The target is an acylphosphatase from Actinomycetes, an enzyme that hydrolyzes acyl phosphates.

Target sequence: MRARGSSVLSRGTAVSSRAGQQCPLARDSSSLENVPVPDAACVAKVRGRVQGVGFRWWTRDQLSRLGLTGSARNLDDGSVEVVAHGDPAAIERLLAALRGPHTPGRVDSVEVTRIPG

Starting minibinder, 73 residues: LNSPRLRRLLELAGENPEAFEAYMRAAGPHIPRYLRRLLAKARAQGKSKEEVEELLDEAIEDFAEDFVKFLAQ

The two are predicted to dock like this:
């Protein structure tokens, strides 16, 4: 249960100098450096009132904004298939947006298959 | 573009002007934004004129399909 964040708030804990901010051992900015993470992919099946409402256009705009490659296509059962490939964090943002309040139409469910790199 | 789907789209829009306007209100803001990003990306990637035209043809076909489904609802 390390989600308390208090130990995370101790990121500056390794700083031994005044204000704790000068502990060289706890450079939190180094944890923000570009750590290579393999690209990932997902296939999301989006159900709801999602065809004929501009949903594919919105989804393609989201893919481009997030730097992802992929597609959005209508399926015969009325759903939309969304494919995304790229940065795993960007994929999670896409999936959150698909479930969020800004989609055209109405999203009732998102079934996701993630494909590790 | 001489797509048969574009001609069908124009016919359906002419026969259903209020529905076309409603669809454009729902979908319109996303279309120009997506197309602008698509074209900027294609330019950055050095895509040929033929490759860009193919992307635009696909967009027209998708637009026509989506409008037909809008009318069926």
């Amino acid at each position: 249960m390390r989600a308390r964040g208090s130990s995370v708030l101790s990121r500056g804990t390794a700083v031994s100098s005044r204000a704790g901010q000068q502990c060289p051992l706890a450079r939190d900015s180094s944890s923000l450096e570009n750590v290579p993470v393999p690209d990932a992919a997902c296939v999301a099946k989006v159900r709801g009132r999602v065809q004929g409402v501009g949903f594919r256009w919105w989804t393609r705009d989201q893919l481009s904004r997030l730097g992802l490659t992929g597609s959005a296509r209508n399926l015969d059962d009325g759903s939309v298939e969304v494919v995304a490939h790229g940065d795993p964090a960007a994929i999670e943002r896409l999936l959150a947006a698909l479930r969020g309040p800004h989609t055209p139409g109405r999203v009732d469910s998102v079934e996701v298959t993630r494909i590790p790199g | 573009l001489n797509s048969p789907r574009l001609r069908r789209l124009l016919e359906l829009a002419g026969e259903n002007p209020e529905a076309f306007e409603a669809y454009m209100r729902a979908a319109g803001p996303h279309i120009p934004r997506y197309l602008r990003r698509l074209l900027a990306k294609a330019r950055a990637q050095g895509k040929s004129k033929e490759e860009v035209e193919e992307l635009l043809d696909e967009a027209i076909e998708d637009f026509a399909e989506d409008f037909v489904k809008f009318l069926a609802q």

The site centered on a target helix bearing Arg56, Trp57, Trp58, Arg60 and Asp61, and the adjoining loop from Gln51 to Gly54. The binder met it with helices 2 and 3, and all swaps were in the binder. Every structure and binding outcome here was computed, and none was measured in an experiment.

## Mutant 1

With p.Ala26Met and p.Glu65Phe, predicted affinity fell sharply from the start. Binder Ala26 had grazed target Val53, while Glu65 had formed a salt bridge with target Arg56 and a hydrogen bond with Asn74. Phenylalanine could supply neither, a plausible cost, but the mutant could not be placed reliably.

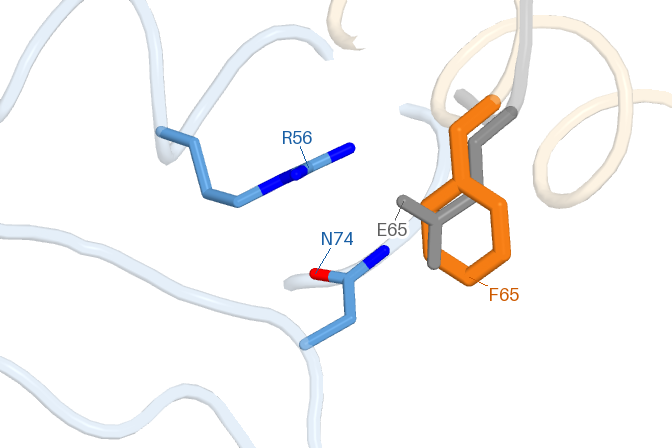
The p.Glu65Phe swap overlaid on the earlier pose, with the old side chain gray, the new one orange, and target Arg56 and Asn74 blue. The close-ups each come from a single predicted structure, whose polar contacts are dashed; the text goes by what most predictions agree on, which may be fewer bonds.

## Mutant 2

The pair p.His30Asn and p.Ile60Ala was predicted to improve binding and was carried forward. On helix 2, Asn30 lay against target Trp57 and Trp58 as histidine had, while binder position 60 made no lasting contact. Binder Asp66 lost its salt bridge to target Arg56, so the contacts did not explain the gain.

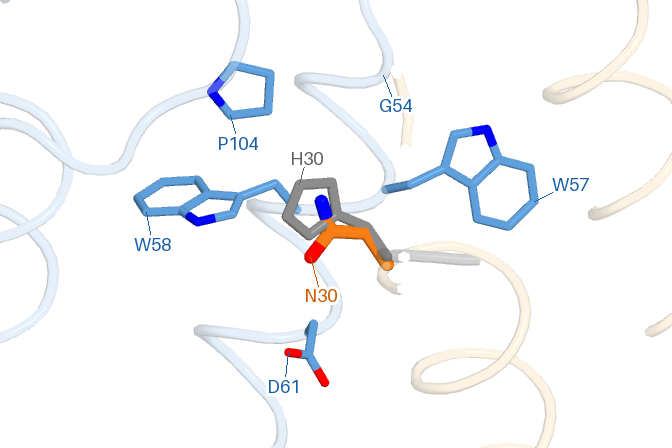
The p.His30Asn swap beside target Trp57, Trp58 and Asp61.

## Mutant 3

Adding p.Glu58Arg and p.Ala59Gln on helix 3 was computed to be favorable, and both were kept. Binder position 58 stayed off the interface. Where Ala59 had rested on target Trp57, the longer Gln59 hydrogen-bonded to Trp57 and Arg60, a likely benefit. Binder Asp66 also regained target Arg56 and bonded to the Val53 backbone, although binder Arg33 lost its salt bridge to target Asp61.

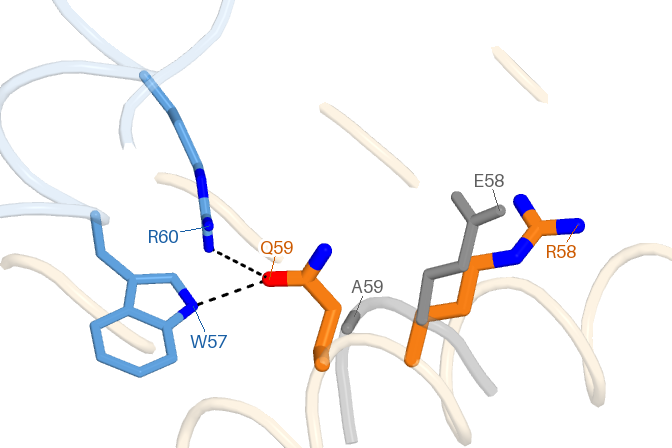
The p.Ala59Gln and p.Glu58Arg swaps with target Trp57 and Arg60.

## Mutant 4

A mutant carrying p.Asn30Val and p.Phe63Val was predicted to bind more weakly than the best design so far. Val30 kept both target tryptophans and added Gly54, and Val63 still met Trp57. The smaller side chain at 63 may have covered that ring less well, and binder Glu65 lost its hydrogen bond to target Asn74.

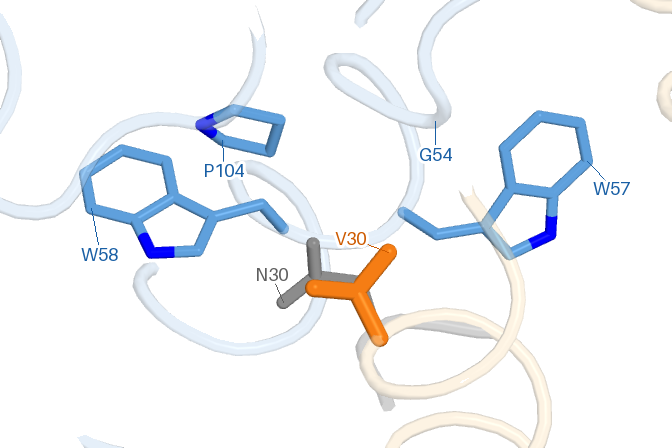
The p.Asn30Val swap near target Gly54, Trp57 and Trp58.

## Mutant 5

Together, p.Glu65Leu and p.Gln73Trp were strongly disfavored by the calculation. No dependable pose emerged. Binder Glu65 had engaged target Arg56 and Asn74, and the terminal Gln73 had hydrogen-bonded to the backbone of target Gln51, so hydrophobic replacements may have suited these polar partners poorly.

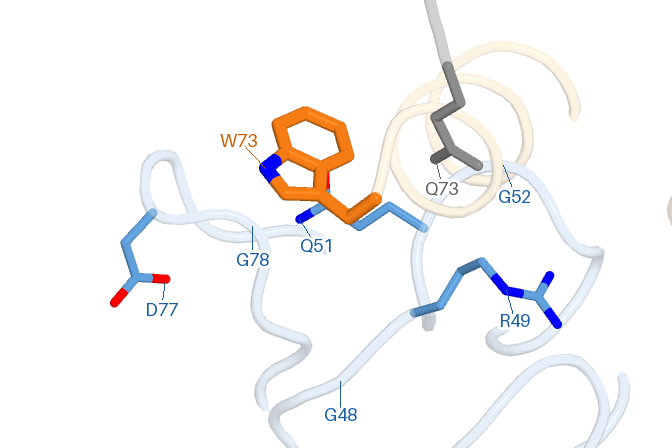
The p.Gln73Trp swap overlaid on the earlier pose, near target Arg49, Gln51 and Gly52.

## Mutant 6

The swaps p.Arg33Asp and p.Gln73Met were predicted to impair binding greatly. Arg33 had leaned on target Asp61, and aspartate put a probably repulsive negative charge beside it. Met73 touched target Gly52 in place of the hydrogen bond to Gln51. Hydrogen bonds from binder Gln59 to target Trp57 and binder Asp66 to target Val53 also disappeared.

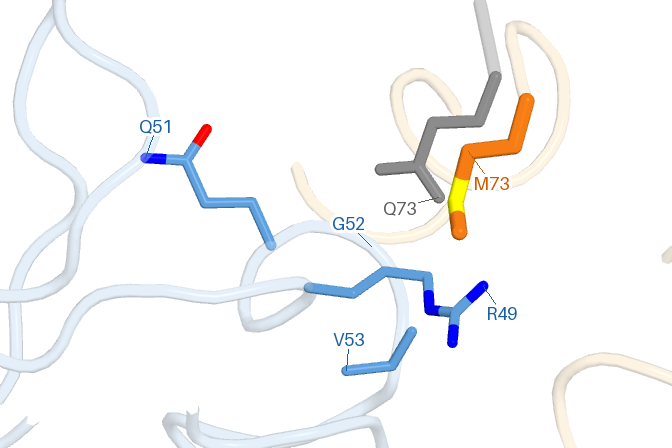
The p.Gln73Met swap beside target Gln51 and Gly52.

## Mutant 7

After p.Glu65Lys and p.Lys69Gln, predicted affinity fell steeply. Reversing the charge at binder position 65 removed the links to target Arg56 and Asn74, leaving a lysine presumably ill suited to a neighboring arginine. Gln69 only brushed target Gln51, against which Lys69 had packed.

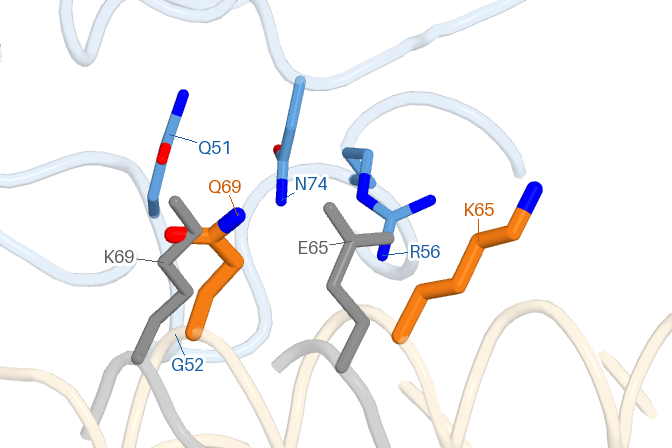
The p.Lys69Gln and p.Glu65Lys swaps with target Gln51, Gly52, Arg56 and Asn74.

## Mutant 8

Combining p.Ala26Lys with p.Tyr34Arg was computed to be highly unfavorable, and the pose became uncertain. Binder Tyr34 had lain across target Trp57, Arg60 and Asp61, with binder Ala26 close to target Val53. Losing the aromatic ring, or bringing two positive charges toward an arginine-rich site, could have been responsible.

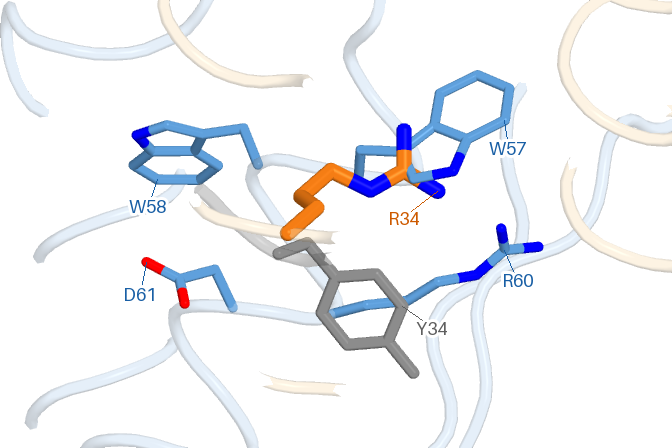
The p.Tyr34Arg swap overlaid on the earlier pose, with target Trp57, Arg60 and Asp61.

## Mutant 9

With p.Gln59Gly and p.Asp66Gly, the design was predicted to bind far more weakly and had no trustworthy placement. Asp66 had hydrogen-bonded to the target backbone at Gly52, Val53 and Gly54 and paired with Arg56. The glycines removed that carboxylate and the amide at binder position 59, and may also have loosened helix 3.

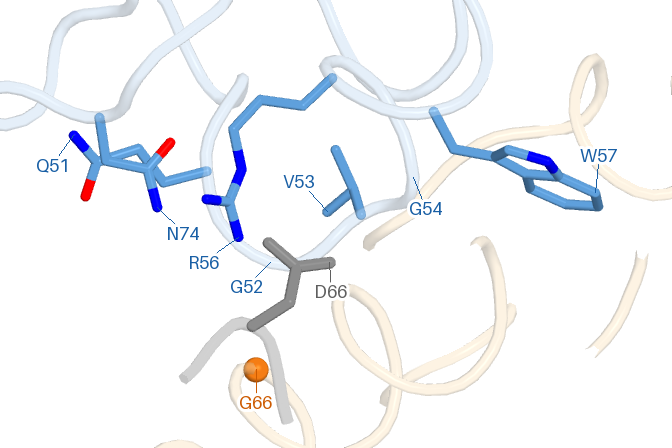
The p.Asp66Gly swap with target Gly52, Val53, Gly54 and Arg56.

## Mutant 10

The pairing of p.Asn30Phe and p.Phe70Tyr was heavily disfavored by the calculation. Phe30 reached beyond the tryptophans to target Asp61 and Pro104, while Tyr70 stayed on target Gly52. Binder Gln59 and Asp66 each lost a hydrogen bond, suggesting that the added bulk disturbed the polar fit.

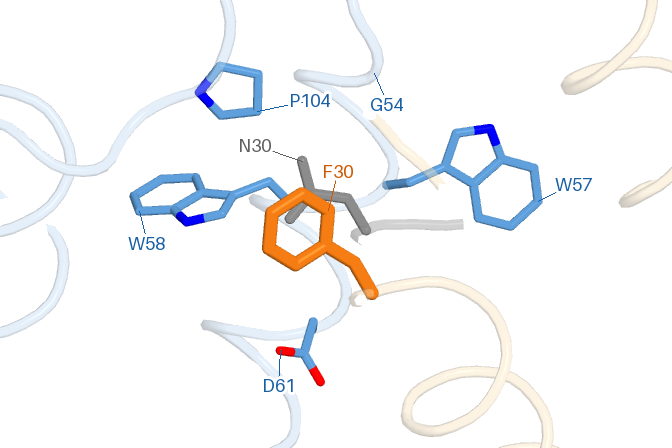
The p.Asn30Phe swap among target Trp57, Trp58, Asp61 and Pro104.

## Mutant 11

Introducing p.Arg37Met and p.Asp62Asn was predicted to impair binding severely. Met37 still touched target Arg65 and removed a like-charge pairing there, but gave up the salt bridge to Asp61. Asn62 lay against target Trp57 and Arg60 without aspartate's bridges to Arg56 and Arg60. The lost charge pairs probably outweighed any relief.

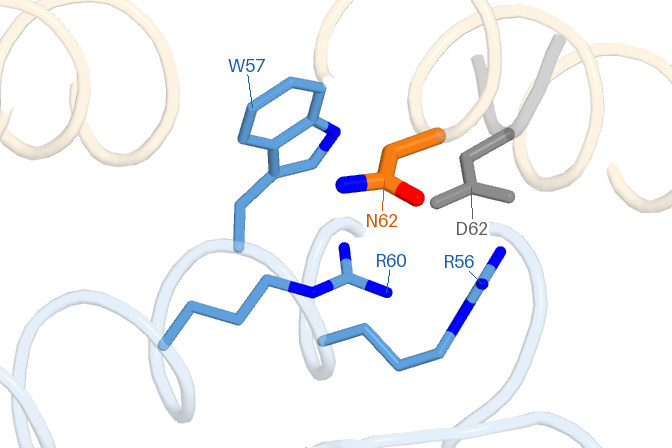
The p.Asp62Asn swap with target Arg56, Trp57 and Arg60.

## Mutant 12

With p.Ala26Glu and p.Phe63Met, predicted affinity rose, making this the best design so far. Whereas alanine had only skimmed target Val53, Glu26 packed against it and formed a salt bridge with target Arg49. Met63 preserved the contact with target Trp57. The new charge pair was a plausible cause, though neither swap was tried alone.

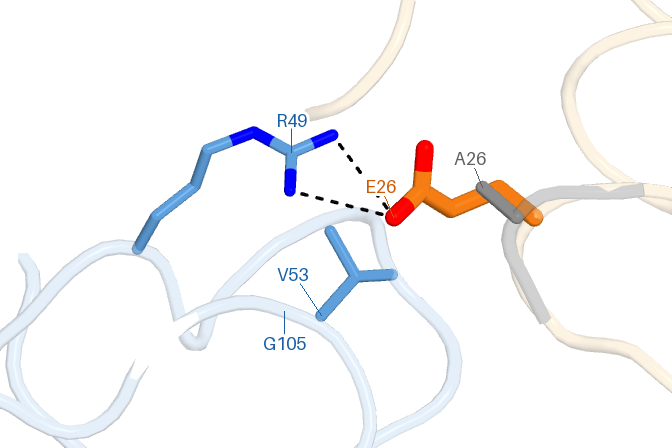
The p.Ala26Glu swap with target Arg49, Val53 and Gly105.

## Mutant 13

The swaps p.Gln59Ala and p.Val68Leu were computed to be very unfavorable. Ala59 touched target Trp57 but could not reproduce glutamine's hydrogen bonds to it and Arg60. Binder Asp66 also lost its bonds to target Val53 and Arg56. Binder position 68 had no stable contact before or after.

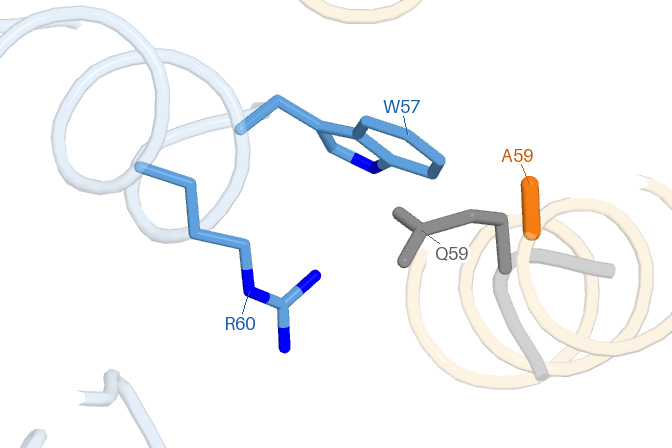
The p.Gln59Ala swap beside target Trp57 and Arg60.

## Mutant 14

When p.Arg8Tyr accompanied p.Gln59Ala, predicted affinity again fell sharply. The same contacts vanished, while position 8 on helix 1 remained off the interface. Two similar losses with different companions pointed to the missing glutamine.

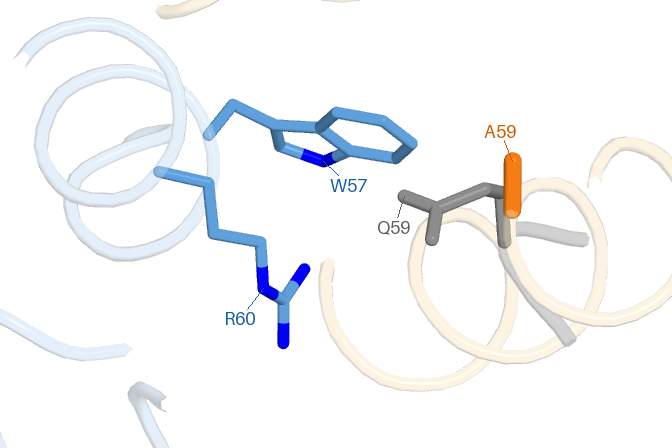
Target Trp57 and Arg60 around the p.Gln59Ala swap.

## Mutant 15

Pairing p.Arg8Tyr with p.Lys49Arg left predicted affinity essentially unchanged, and neither was kept. Neither binder position engaged the target, before or after. The apparent tolerance of Tyr8 strengthened the inference that Ala59 had caused the preceding loss.

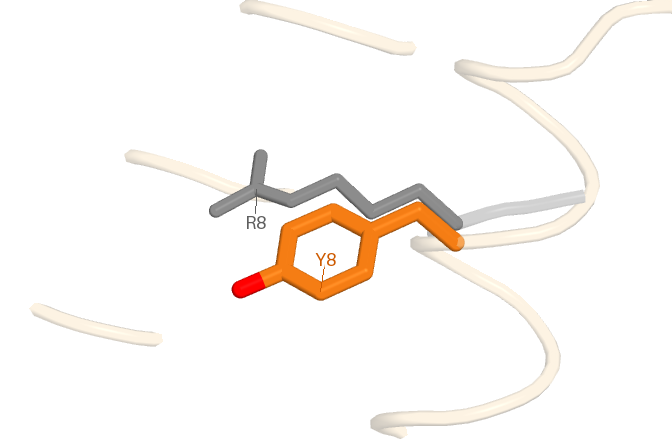
The p.Arg8Tyr swap, with no target residue near enough to draw.

## Mutant 16

The mutant with p.Leu6Arg and p.Pro32Ala was predicted to bind more tightly and became the best design so far. Neither position held a target contact, but binder Ala27 now settled against target Val53. Removing proline may have regularized helix 2, although the contacts alone did not establish a cause.

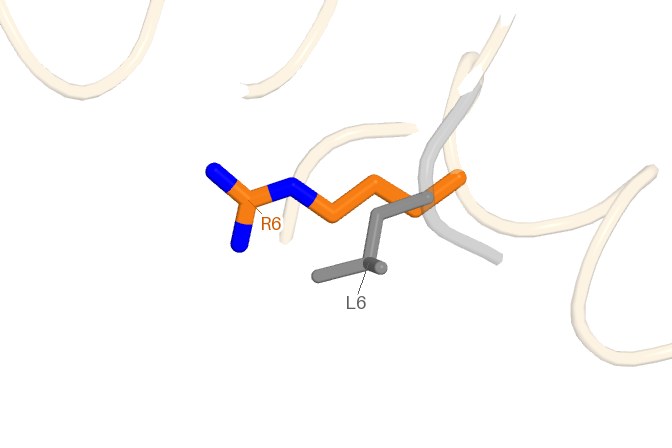
The p.Leu6Arg swap, with no target residue close enough to show.

## Mutant 17

Making p.Arg33Ala and p.Glu65Asp was computed to be roughly neutral, and the pair was not adopted. Ala33 scarcely reached target Asp61, and the shorter Asp65 lost the salt bridge to target Arg56. Both original contacts therefore seemed dispensable, though keeping a negative charge at binder position 65 may have mattered.

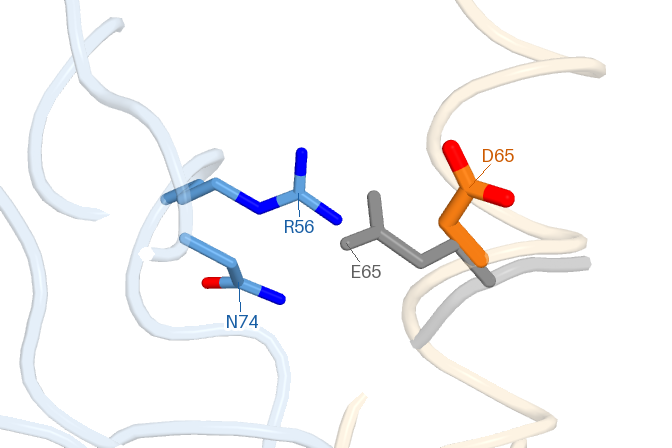
The p.Glu65Asp swap with target Arg56 and Asn74.

## What the predictions favored

The best design overall was mutant 16, predicted to bind far more tightly than the start. It carried p.Leu6Arg, p.Ala26Glu, p.His30Asn, p.Pro32Ala, p.Glu58Arg, p.Ala59Gln, p.Ile60Ala and p.Phe63Met.

Final sequence: LNSPRRRRLLELAGENPEAFEAYMREAGPNIARYLRRLLAKARAQGKSKEEVEELLDRQAEDMAEDFVKFLAQ

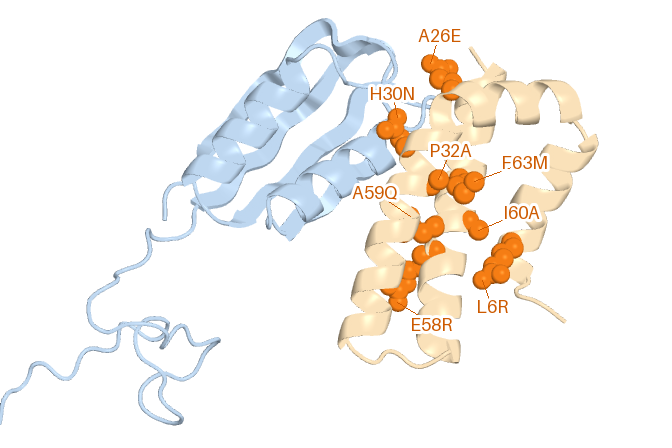
The final complex, with the target pale blue, the binder pale orange and side chains changed from the start as orange spheres.

The predictions favored binder acids facing the target's arginines: Glu26 at Arg49, Asp62 at Arg56 and Arg60, and Asp66 at Arg56 and the backbone from Gly52 to Gly54. Either acid appeared acceptable at binder position 65. Around target Trp57, they favored a hydrogen-bonding Gln59, the best-supported single preference, with packing from binder Ile31, Tyr34 and methionine or phenylalanine at 63. On helix 2, the favored design had Asn30 against target Trp58, Arg37 paired with target Asp61, and no proline at 32.

Because swaps came in pairs, individual warnings remained inferences. The disfavored binders had hydrophobic or positive residues at 65, hydrophobic ones at 30 or 73, an acid at 33, small side chains at 59 or 63, positive charges at 26 and 34, or no carboxylate at 62 or 66.